Scientist: The target is Probable GTP-binding protein EngB from *Staphylococcus aureus*, possibly only one domain of it, and the binder is a nanobody. These are the two starting sequences, each numbered sequentially along the chain shown.
Target: MKVNPNNIELIISAVKEEQYPETELSEVALSGRSNVGKSTFINSMIGRKNMARTSQQPGKTQTLNFYNIDEQLIFVDVPGYGYAKVSKTQREKFGKMIEEYITKRENLQLVIQLVDLRHDPTQDDILMYNYLKHFDIPTLVICTKEDKIPKGKVQKHIKNIKTQLDMDPDDTIVSYSSIQNNKQQQIWNLIEPYIS
Starting nanobody: QVQLQESGGGLVQAGGSLRVSCAASGRTLSNYAMAWFRQAPGKEREFLAAMTSSGVASYGDSVRGRFTISRDYAKNSVDLQLDGLRPEDTAVYYCAAGLGLFGLSNPDAYDYWGQGTQVTVSS

In silico complex, binder last:
């Protein structure tokens, strides 16, 4: 699958279903803890430098960002989950926004769940994975920051994450370095079956 | 005003089972995540299990495979089945409720807490 990096645009930033774009395109959502490197991952996959941006400042409104990717699919940038420096009210709004999207949006064909290769999955990572499996959402697990792990130890870290998530054997897990952009085409090949 | 009341605690021999229950009154908690924590003397409160408002369960590592959380939305209640009990499971077991989907292993995610029920496991 080839993506023209010059034909990519943000369609809309949404906080509720009535704002979701009206298209026939398949949607691939990207999820992960805050600071897992989700924006860097998105930008490396689409060949852009600053298209997706992280809003990690307290008090800033969190939205679902819908990107038209070369008129072939939509990336949905889901706000990072996590326990850090947000109020209980903001955490509630964030959870409802994500739950509404995942459970109601028919265009959603795949969730890419990003986890940090360097660490054990957090309880939030495990909860998100179990949540996706509960609703039978096709899931691809991508372990970010591969460049931070000695090459000979990468497979050990992947195996540990797979075990701790108790992954469905039919779900795929791979590692990736957004800085090195070392597996872009492999990841597109994993995504392609869900959008055609 | 929401009140949570735990029940079902007691004394049990090692290897035995108990079922603890948490009933909510004051309002329906169907939109709430519900969770169980425990606290032994001199220790911090430990996450055991949570269930989102939509029924997705998660478990702490120390109890995975032994404890099972379930909800009865019609009865406005949440239960924790405790199997394979060990003396180190001796603690006060607390029910909690909060709005939200994520961060449910953190006690700060919960707005309402029960008074607790004592579980004692003898060797």
């Amino acid at each position: 699958m080839k993506v023209n990096p010059n034909n990519i645009e943000l369609i809309i930033s949404a906080v509720k279903e009535e704002q979701y774009p009206e298209t026939e395109l398949s949607e691939v959502a990207l999820s992960g803890r805050s600071n897992v490197g989700k924006s860097t991952f998105i930008n490396s996959m689409i060949g852009r430098k600053n298209m997706a941006r992280t809003s990690q400042q307290p008090g800033k409104t969190q939205t679902l960002n819908f990107y038209n990717i070369d008129e072939q699919l939509i990336f949905v940038d889901v706000p990072g989950y996590g326990y850090a420096k947000v109020s209980k009210t903001q955490r509630e709004k964030f959870g409802k926004m994500i739950e509404e999207y995942i459970t109601k949006r028919e265009n959603l064909q795949l969730v890419i769940q990003l986890v940090d290769l360097r660490h054990d999955p957090t309880q939030d990572d495990i909860l998100m994975y179990n949540y996706l499996k509960h609703f039978d959402i096709p899931t691809l697990v991508i372990c970010t920051k591969e460049d931070k792990i000695p090459k000979g130890k990468v497979q050990k870290h992947i195996k540990n994450i797979k075990t701790q998530l108790d992954m469905d054997p039919d779900d795929t897990i791979v590692s990736y370095s957004s800085i090195q952009n070392n597996k872009q085409q492999q990841i597109w090949n994993l995504i392609e079956p869900y959008i055609s | 005003q929401v009140q949570l009341q735990e029940s079902g605690g007691g004394l049990v021999q090692a290897g035995g089972s108990l079922r603890v229950s948490c009933a909510a009154s004051g309002r329906t908690l169907s939109n709430y995540a519900m969770a169980w924590f425990r606290q032994a003397p001199g220790k911090e409160r430990e996450f055991l299990a949570a269930m989102t408002s939509s029924g997705v369960a998660s478990y702490g590592d120390s109890v995975r495979g032994r404890f099972t959380i379930s909800r009865d939305y019609a009865k406005n209640s949440v239960d924790l089945q405790l199997d394979g009990l060990r003396p180190e499971d001796t603690a006060v077991y607390y029910c909690a409720a909060g709005l939200g989907l994520f961060g449910l292993s953190n006690p700060d995610a919960y707005d309402y807490w029960g008074q607790g029920t004592q579980v004692t496991v003898s060797s």
What does the site look like?

Colleague: It is mostly two helical stretches of the target, K88 to E99 and Q123 to F135, with Y81 joining from a loop. It mixes charged residues, such as K88, R91, E92, E99 and D124, with nonpolar ones, such as I98, I126, L127 and M128. One caution covers everything here: the structures are computed, and "better" or "worse" reflects a predicted interface, not a measured affinity.

Scientist: How does the starting nanobody meet that surface?

Colleague: Through CDR2 and CDR3. In CDR2, binder S54 hydrogen-bonds to target E99, V56 lies against N130, Y131 and H134, and S58 touches L127. In CDR3, L99 meets E92, L101 meets G95 and Y131, and F102 reaches Y81, G95, I98 and M128. The backbone of G103 hydrogen-bonds to D124, L104 covers L127, S105 sits against Q123, and D111 forms a salt bridge with K88. This is the first current lead.

Scientist: Take S54->D in CDR2, which swaps a small polar side chain for a negatively charged one. What happens?

Colleague: Predicted binding is reduced, so the current lead stays. The serine's hydrogen bond to target E99 is the contact at stake. The aspartate variant has no reliably placed interface, so its new contacts can't be read. A likely reason is charge: E99 is also acidic, and two negative groups repel.

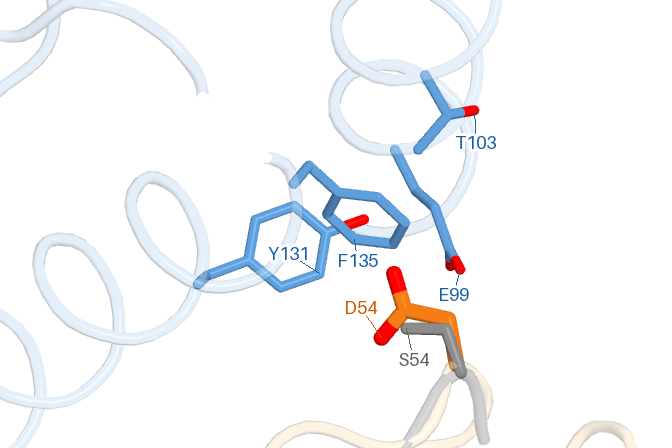
Close-up of S54->D laid onto the earlier design's pose, with the old side chain in gray, the new one in orange, and target residues E99, T103, Y131 and F135 in blue. Dashes in these pictures mark polar contacts in a single prediction; the text counts only contacts that most of the models share.

Scientist: And S54->T, which keeps the hydroxyl and adds a methyl group?

Colleague: Predicted binding is essentially unchanged, and the lead is kept as it was. The hydrogen bond to target E99 is no longer seen. In its place, the backbone of T54 hydrogen-bonds to H134 and the side chain rests against F135, while the backbone of binder Y59 gains a hydrogen bond to Q123. Perhaps these gains roughly offset the loss.

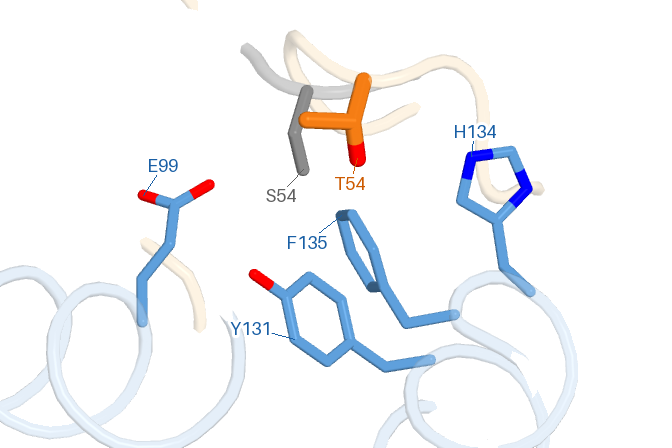
Close-up of S54->T, with target residues E99, Y131, H134 and F135.

Scientist: Two positions along in CDR2, how does V56->A do? Both side chains are nonpolar, but alanine is smaller.

Colleague: It comes out behind in the prediction and isn't carried forward. V56 lies against target N130, Y131 and H134. The alanine variant gives no dependable pose to compare, but its shorter side chain would probably cover less of that surface.

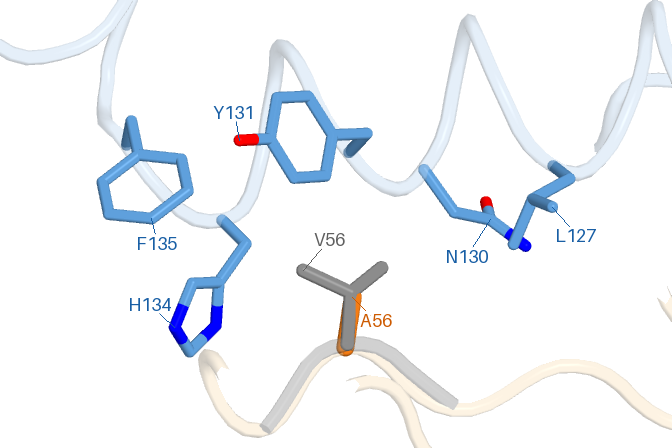
Close-up of V56->A laid onto the earlier design's pose, with target residues L127, N130, Y131, H134 and F135.

Scientist: What about Y59->W, also in CDR2, one large aromatic for another?

Colleague: There is no real change in predicted binding, and the current lead stands. Y59 only grazes target Q123; W59 grazes Q123 and N130. Small contacts appear elsewhere: binder F47 with Q123, T52 with L127, and F102 with D124. The substituted side chain stays at the margin of the interface, which may be why so little changes.

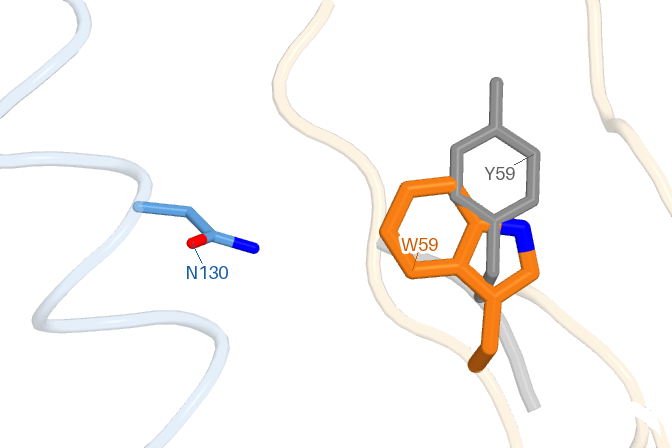
Close-up of Y59->W, with target residue N130.

Scientist: Moving to CDR3, consider A109->E, a small nonpolar residue replaced by a longer, negatively charged one.

Colleague: This variant is predicted to bind better, and it becomes the current lead. A109 makes only slight contact with target R91, whereas E109 forms a salt bridge with it. Pairing opposite charges is the likeliest reason. Around it, the Y59 backbone gains a hydrogen bond to Q123, and F102 gains contact with D124 but loses I98.

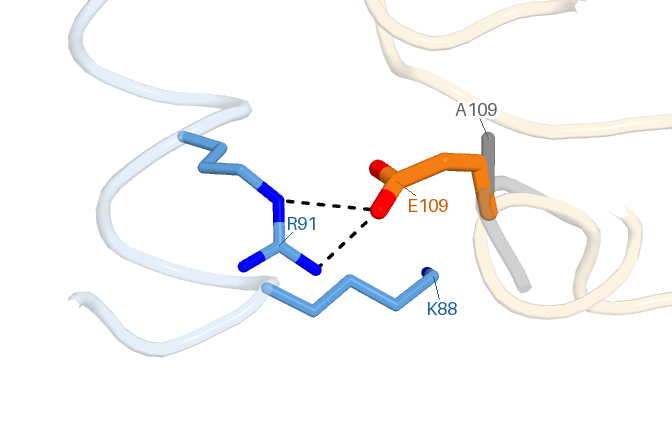
Close-up of A109->E, with target residues K88 and R91.

Scientist: With E109 in place, what does G100->D in CDR3 do? It puts a charged side chain where there was none.

Colleague: It is predicted to diminish binding greatly, so E109 is carried on without it. G100 sits at the edge of target E92, with little contact. The aspartate variant yields no trustworthy pose, so the contacts alone can't settle the matter. One plausible cause is a new negative charge near the acidic E92.

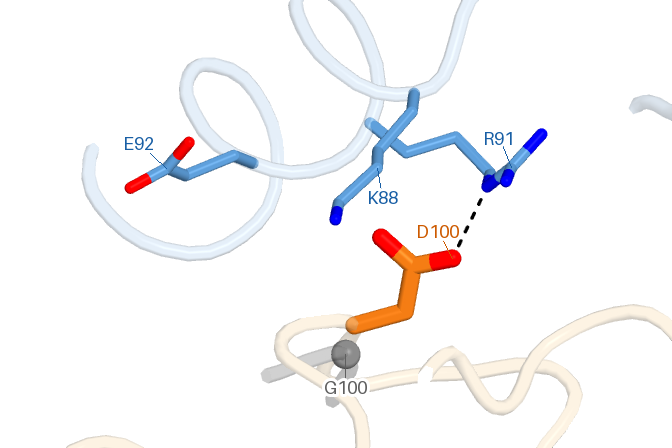
Close-up of G100->D, with target residues K88, R91 and E92.

Scientist: Back in CDR2, how about S58->Y, from a small polar side chain to a large aromatic one?

Colleague: Predicted binding is about the same, and the lead does not change. In this lead, S58 hydrogen-bonds to target Q123. Y58 instead lies against Q123 and I126. Binder S105 gains a hydrogen bond to Q123, while the Y59 backbone loses its own to that residue. The added bulk finds new contact, but perhaps only enough to replace the polar contacts given up.

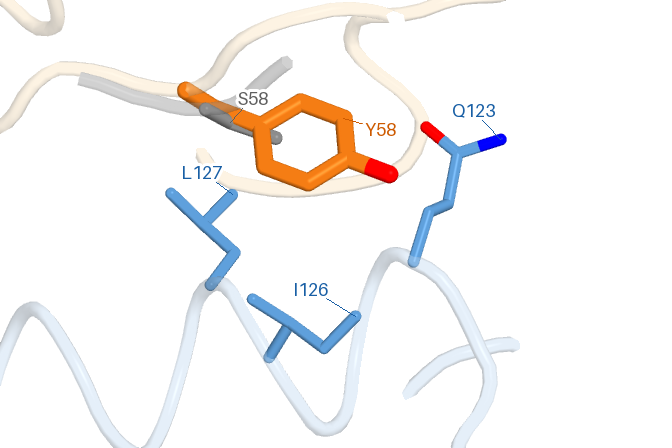
Close-up of S58->Y, with target residues Q123, I126 and L127.

Scientist: Next, L101->T in CDR3: a nonpolar side chain becomes a smaller, partly polar one.

Colleague: It comes out ahead in the prediction and becomes the current lead, alongside E109. Its own contacts don't explain that: L101 touches target G95 and Y131, while T101 touches only G95. The neighboring F102 gains contact with G95 and I98, which might help, but the Y59 backbone also loses its hydrogen bond to Q123. The cause remains open.

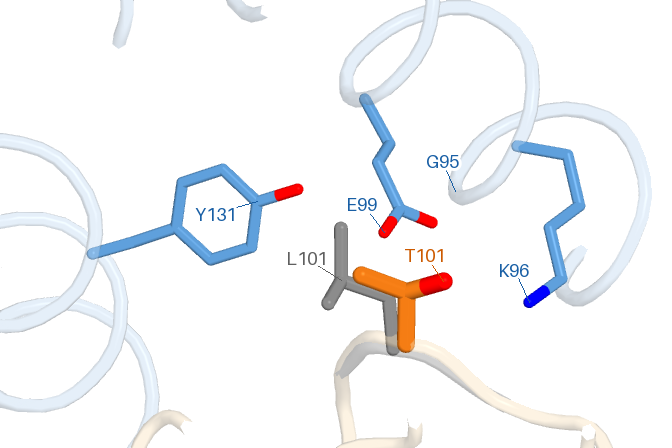
Close-up of L101->T, with target residues G95, K96, E99 and Y131.

Scientist: On this new background, what does S54->D do?

Colleague: Predicted binding is strongly reduced, and S54 is retained. In this lead, S54 does more than before: it hydrogen-bonds to target E99, its backbone hydrogen-bonds to H134, and it rests against F135. No clear pose emerges for D54, so those contacts can't be traced into the variant. Negative charge facing E99 remains the simplest explanation.

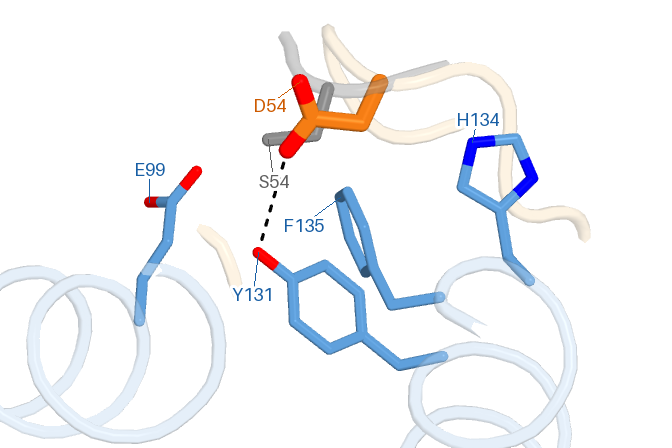
Close-up of S54->D, with target residues E99, Y131, H134 and F135.

Scientist: And S58->L, which puts a larger, nonpolar side chain at that CDR2 position?

Colleague: This one is predicted to boost binding by a large margin, and it becomes the current lead with E109 and T101. S58 touches only target L127 here. L58 covers L127 and also reaches I126 and Q123. A nonpolar side chain suits the two nonpolar residues, which probably accounts for much of the gain.

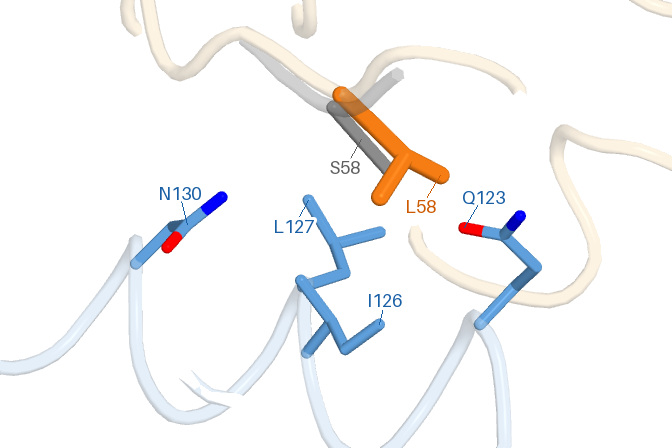
Close-up of S58->L, with target residues Q123, I126, L127 and N130.

Scientist: Then what of L58->Y, trading that leucine for a bulkier aromatic with a hydroxyl?

Colleague: Predicted binding drops sharply, so leucine stays. Y58 still meets target Q123 and I126 but loses L127. New hydrogen bonds, from binder S53 to K96 and from S105 to Q123, don't rescue it, and F102 loses I98. Tyrosine's more polar side chain may simply suit this nonpolar patch less well than leucine. That also fits its failure to improve on serine earlier.

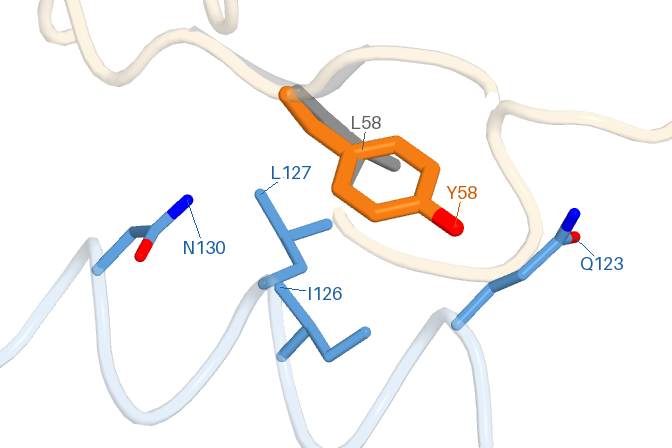
Close-up of L58->Y, with target residues Q123, I126, L127 and N130.

Scientist: In CDR3, how does G103->E fare, with a long acidic side chain added to a glycine?

Colleague: It is predicted to bind far worse and is left out of the lead. The backbone hydrogen bond from position 103 to target D124 survives, and E103 gains contact with G82. But its negative charge now lies close to D124, which is negative too, and repulsion there is the probable problem. F102 also loses its contact with I98.

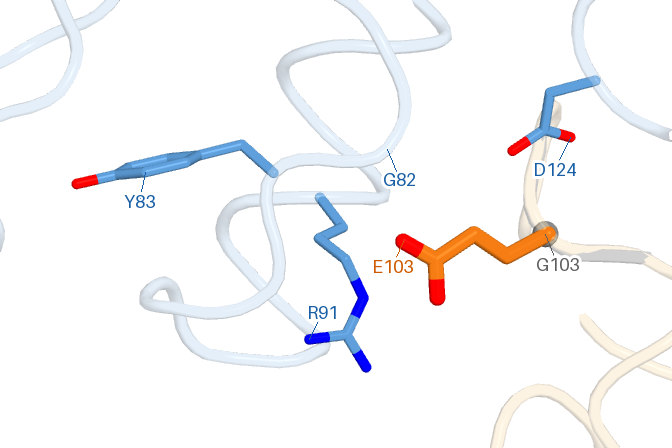
Close-up of G103->E, with target residues G82, Y83, R91 and D124.

Scientist: What about its neighbor, L104->S, from nonpolar to small and polar?

Colleague: Predicted binding is much reduced, and L104 remains. That leucine lies against target L127, one nonpolar side chain on another. The serine variant has no pose firm enough to interpret, but a small polar group would be expected to cover L127 poorly.

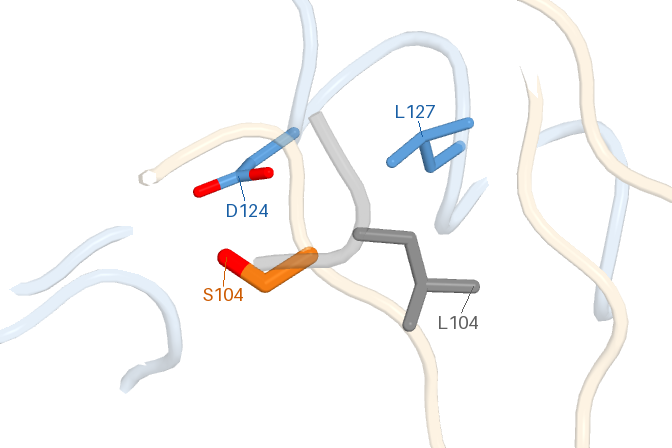
Close-up of L104->S, with target residues D124 and L127.

Scientist: Also in CDR3, Y110->E replaces an aromatic residue with an acidic one. Where does that land?

Colleague: Well behind the current lead in the prediction, so Y110 is kept. The direct contacts say little: both tyrosine and glutamate come only marginally near target K88. Elsewhere, T101 and F102 both lose contact with G95. That suggests a disturbed loop, but the contacts don't show why.

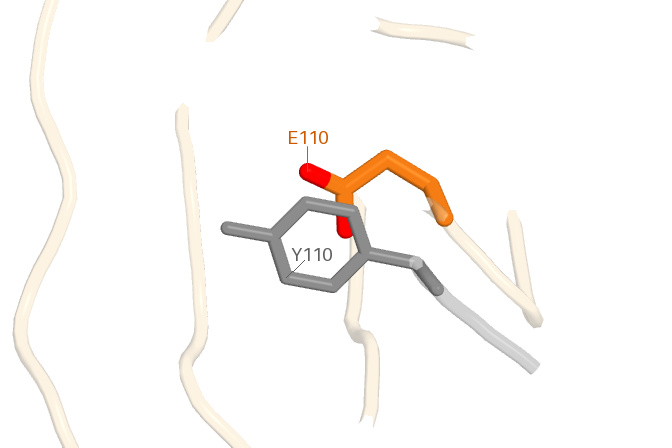
Close-up of Y110->E, with no target residue close enough to be drawn.

Scientist: How does G100->D behave now that T101 and L58 are present?

Colleague: It is again predicted to bind worse, and G100 stays. This time there is a pose to read, and D100, like the glycine, has only slight contact with target E92. Binder D61 and R64 gain hydrogen bonds to Q123 and Q164, and F102 gains L127. Against that, S54 loses F135, and T101 loses G95 and Y131. An acid near E92 is still a reasonable suspect.

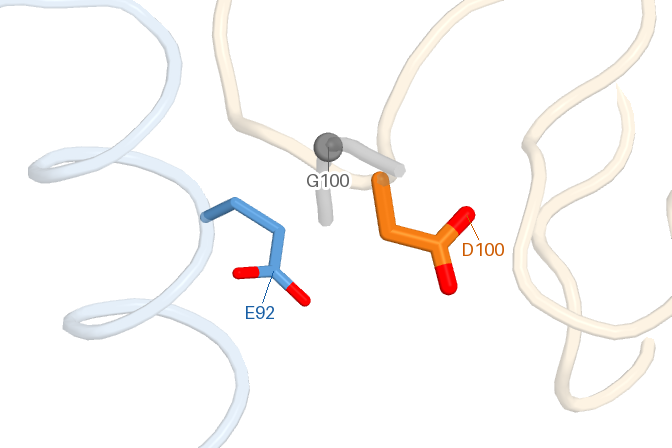
Close-up of G100->D, with target residue E92.

Scientist: And S54->D on this same background?

Colleague: Predicted binding is reduced here too, and the lead keeps its serine. D54 retains the backbone hydrogen bond to target H134 and the contact with F135, and it even gains a hydrogen bond to Y131. However, the hydrogen bond to E99 gives way to two like charges close together, the likely cost. Binder T52 and T101 also lose contact with Y131.

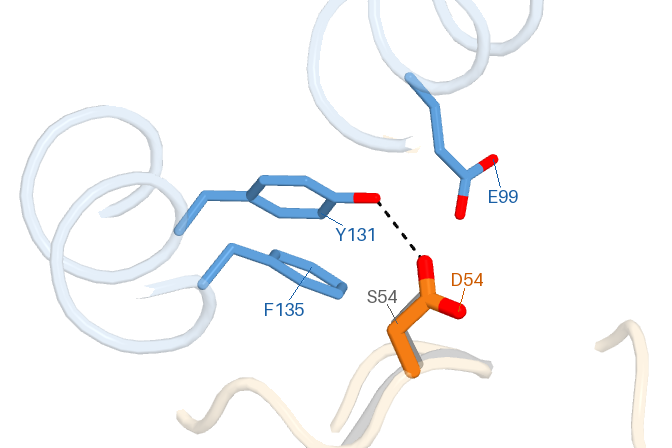
Close-up of S54->D, with target residues E99, Y131 and F135.

Scientist: What does F102->L do in CDR3, where an aromatic becomes a smaller nonpolar residue?

Colleague: It is predicted to weaken binding severely, so F102 stays. The phenylalanine touches target Y81, G95, I98, D124 and M128; the leucine keeps only G95 and I98. Gains elsewhere, such as V56 with F135 and L58 with N130, don't make up for it. Leucine is probably too small to span the same surface.

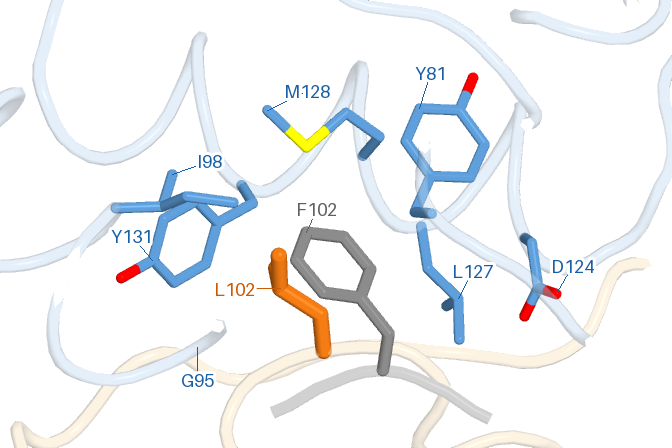
Close-up of F102->L, with target residues Y81, G95, I98, D124, L127, M128 and Y131.

Scientist: And L58->V, which stays nonpolar but is shorter?

Colleague: The variant falls behind in the prediction, and L58 is kept. V58 still touches target L127 but loses I126 and Q123. V56 picks up L127, while S105 loses Q123. Valine has the right polarity, but its smaller size likely limits its reach.

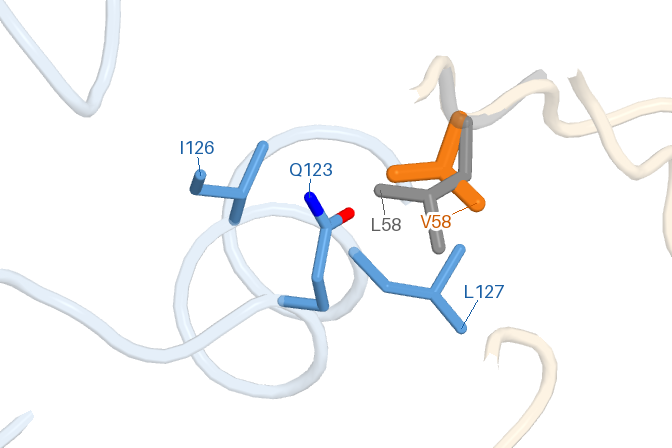
Close-up of L58->V, with target residues Q123, I126 and L127.

Scientist: So which design stands as the overall best?

Colleague: The one carrying A109->E, L101->T and S58->L. It is predicted to bind far better than the starting nanobody, though whether it binds in reality is unknown.
Final nanobody: QVQLQESGGGLVQAGGSLRVSCAASGRTLSNYAMAWFRQAPGKEREFLAAMTSSGVALYGDSVRGRFTISRDYAKNSVDLQLDGLRPEDTAVYYCAAGLGTFGLSNPDEYDYWGQGTQVTVSS

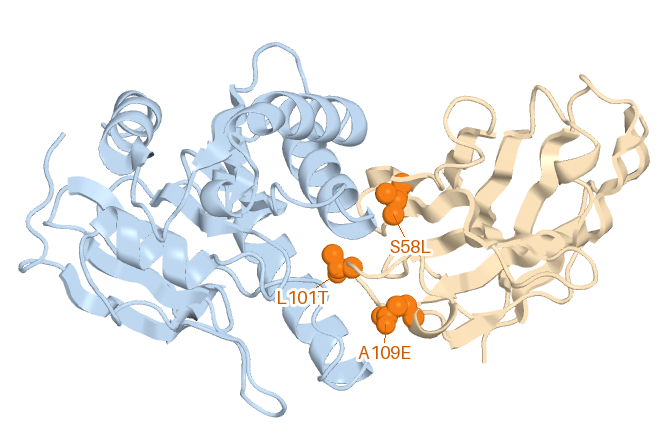
The whole final complex, with the target in pale blue, the binder in pale orange, and the side chains that differ from the start as orange spheres.

Scientist: What does this target want from a binder, then?

Colleague: The predictions favor nonpolar cover over the target's I126 and L127. At binder position 58, leucine does better than serine, tyrosine or valine, so both polarity and size seem to matter. L104 adds to that cover, and serine is a poor replacement. At 102, they favor a phenylalanine broad enough to bridge Y81, G95, I98, D124 and M128. At 56, valine is preferred to alanine beside N130, Y131 and H134.

Scientist: And where does charge belong?

Colleague: Opposite the target's basic residues. E109 pairs with R91, and D111 pairs with K88, although D111 also lies near the acidic E92 and no substitution tests it. Acids look unwelcome near the target's own acids: position 54 does best with a small hydroxyl residue, serine or threonine, facing E99, while glycine is favored over aspartate at 100, near E92, and over glutamate at 103, near D124.

Scientist: Which lessons are less certain?

Colleague: Threonine is favored over leucine at 101, and tyrosine over glutamate at 110, but the contacts explain neither well. Position 59 appears tolerant, at least between tyrosine and tryptophan. In short, the predictions favor a nonpolar center built from L58, F102 and L104, acids placed only where they meet K88 or R91, and small uncharged residues facing E92, E99 and D124.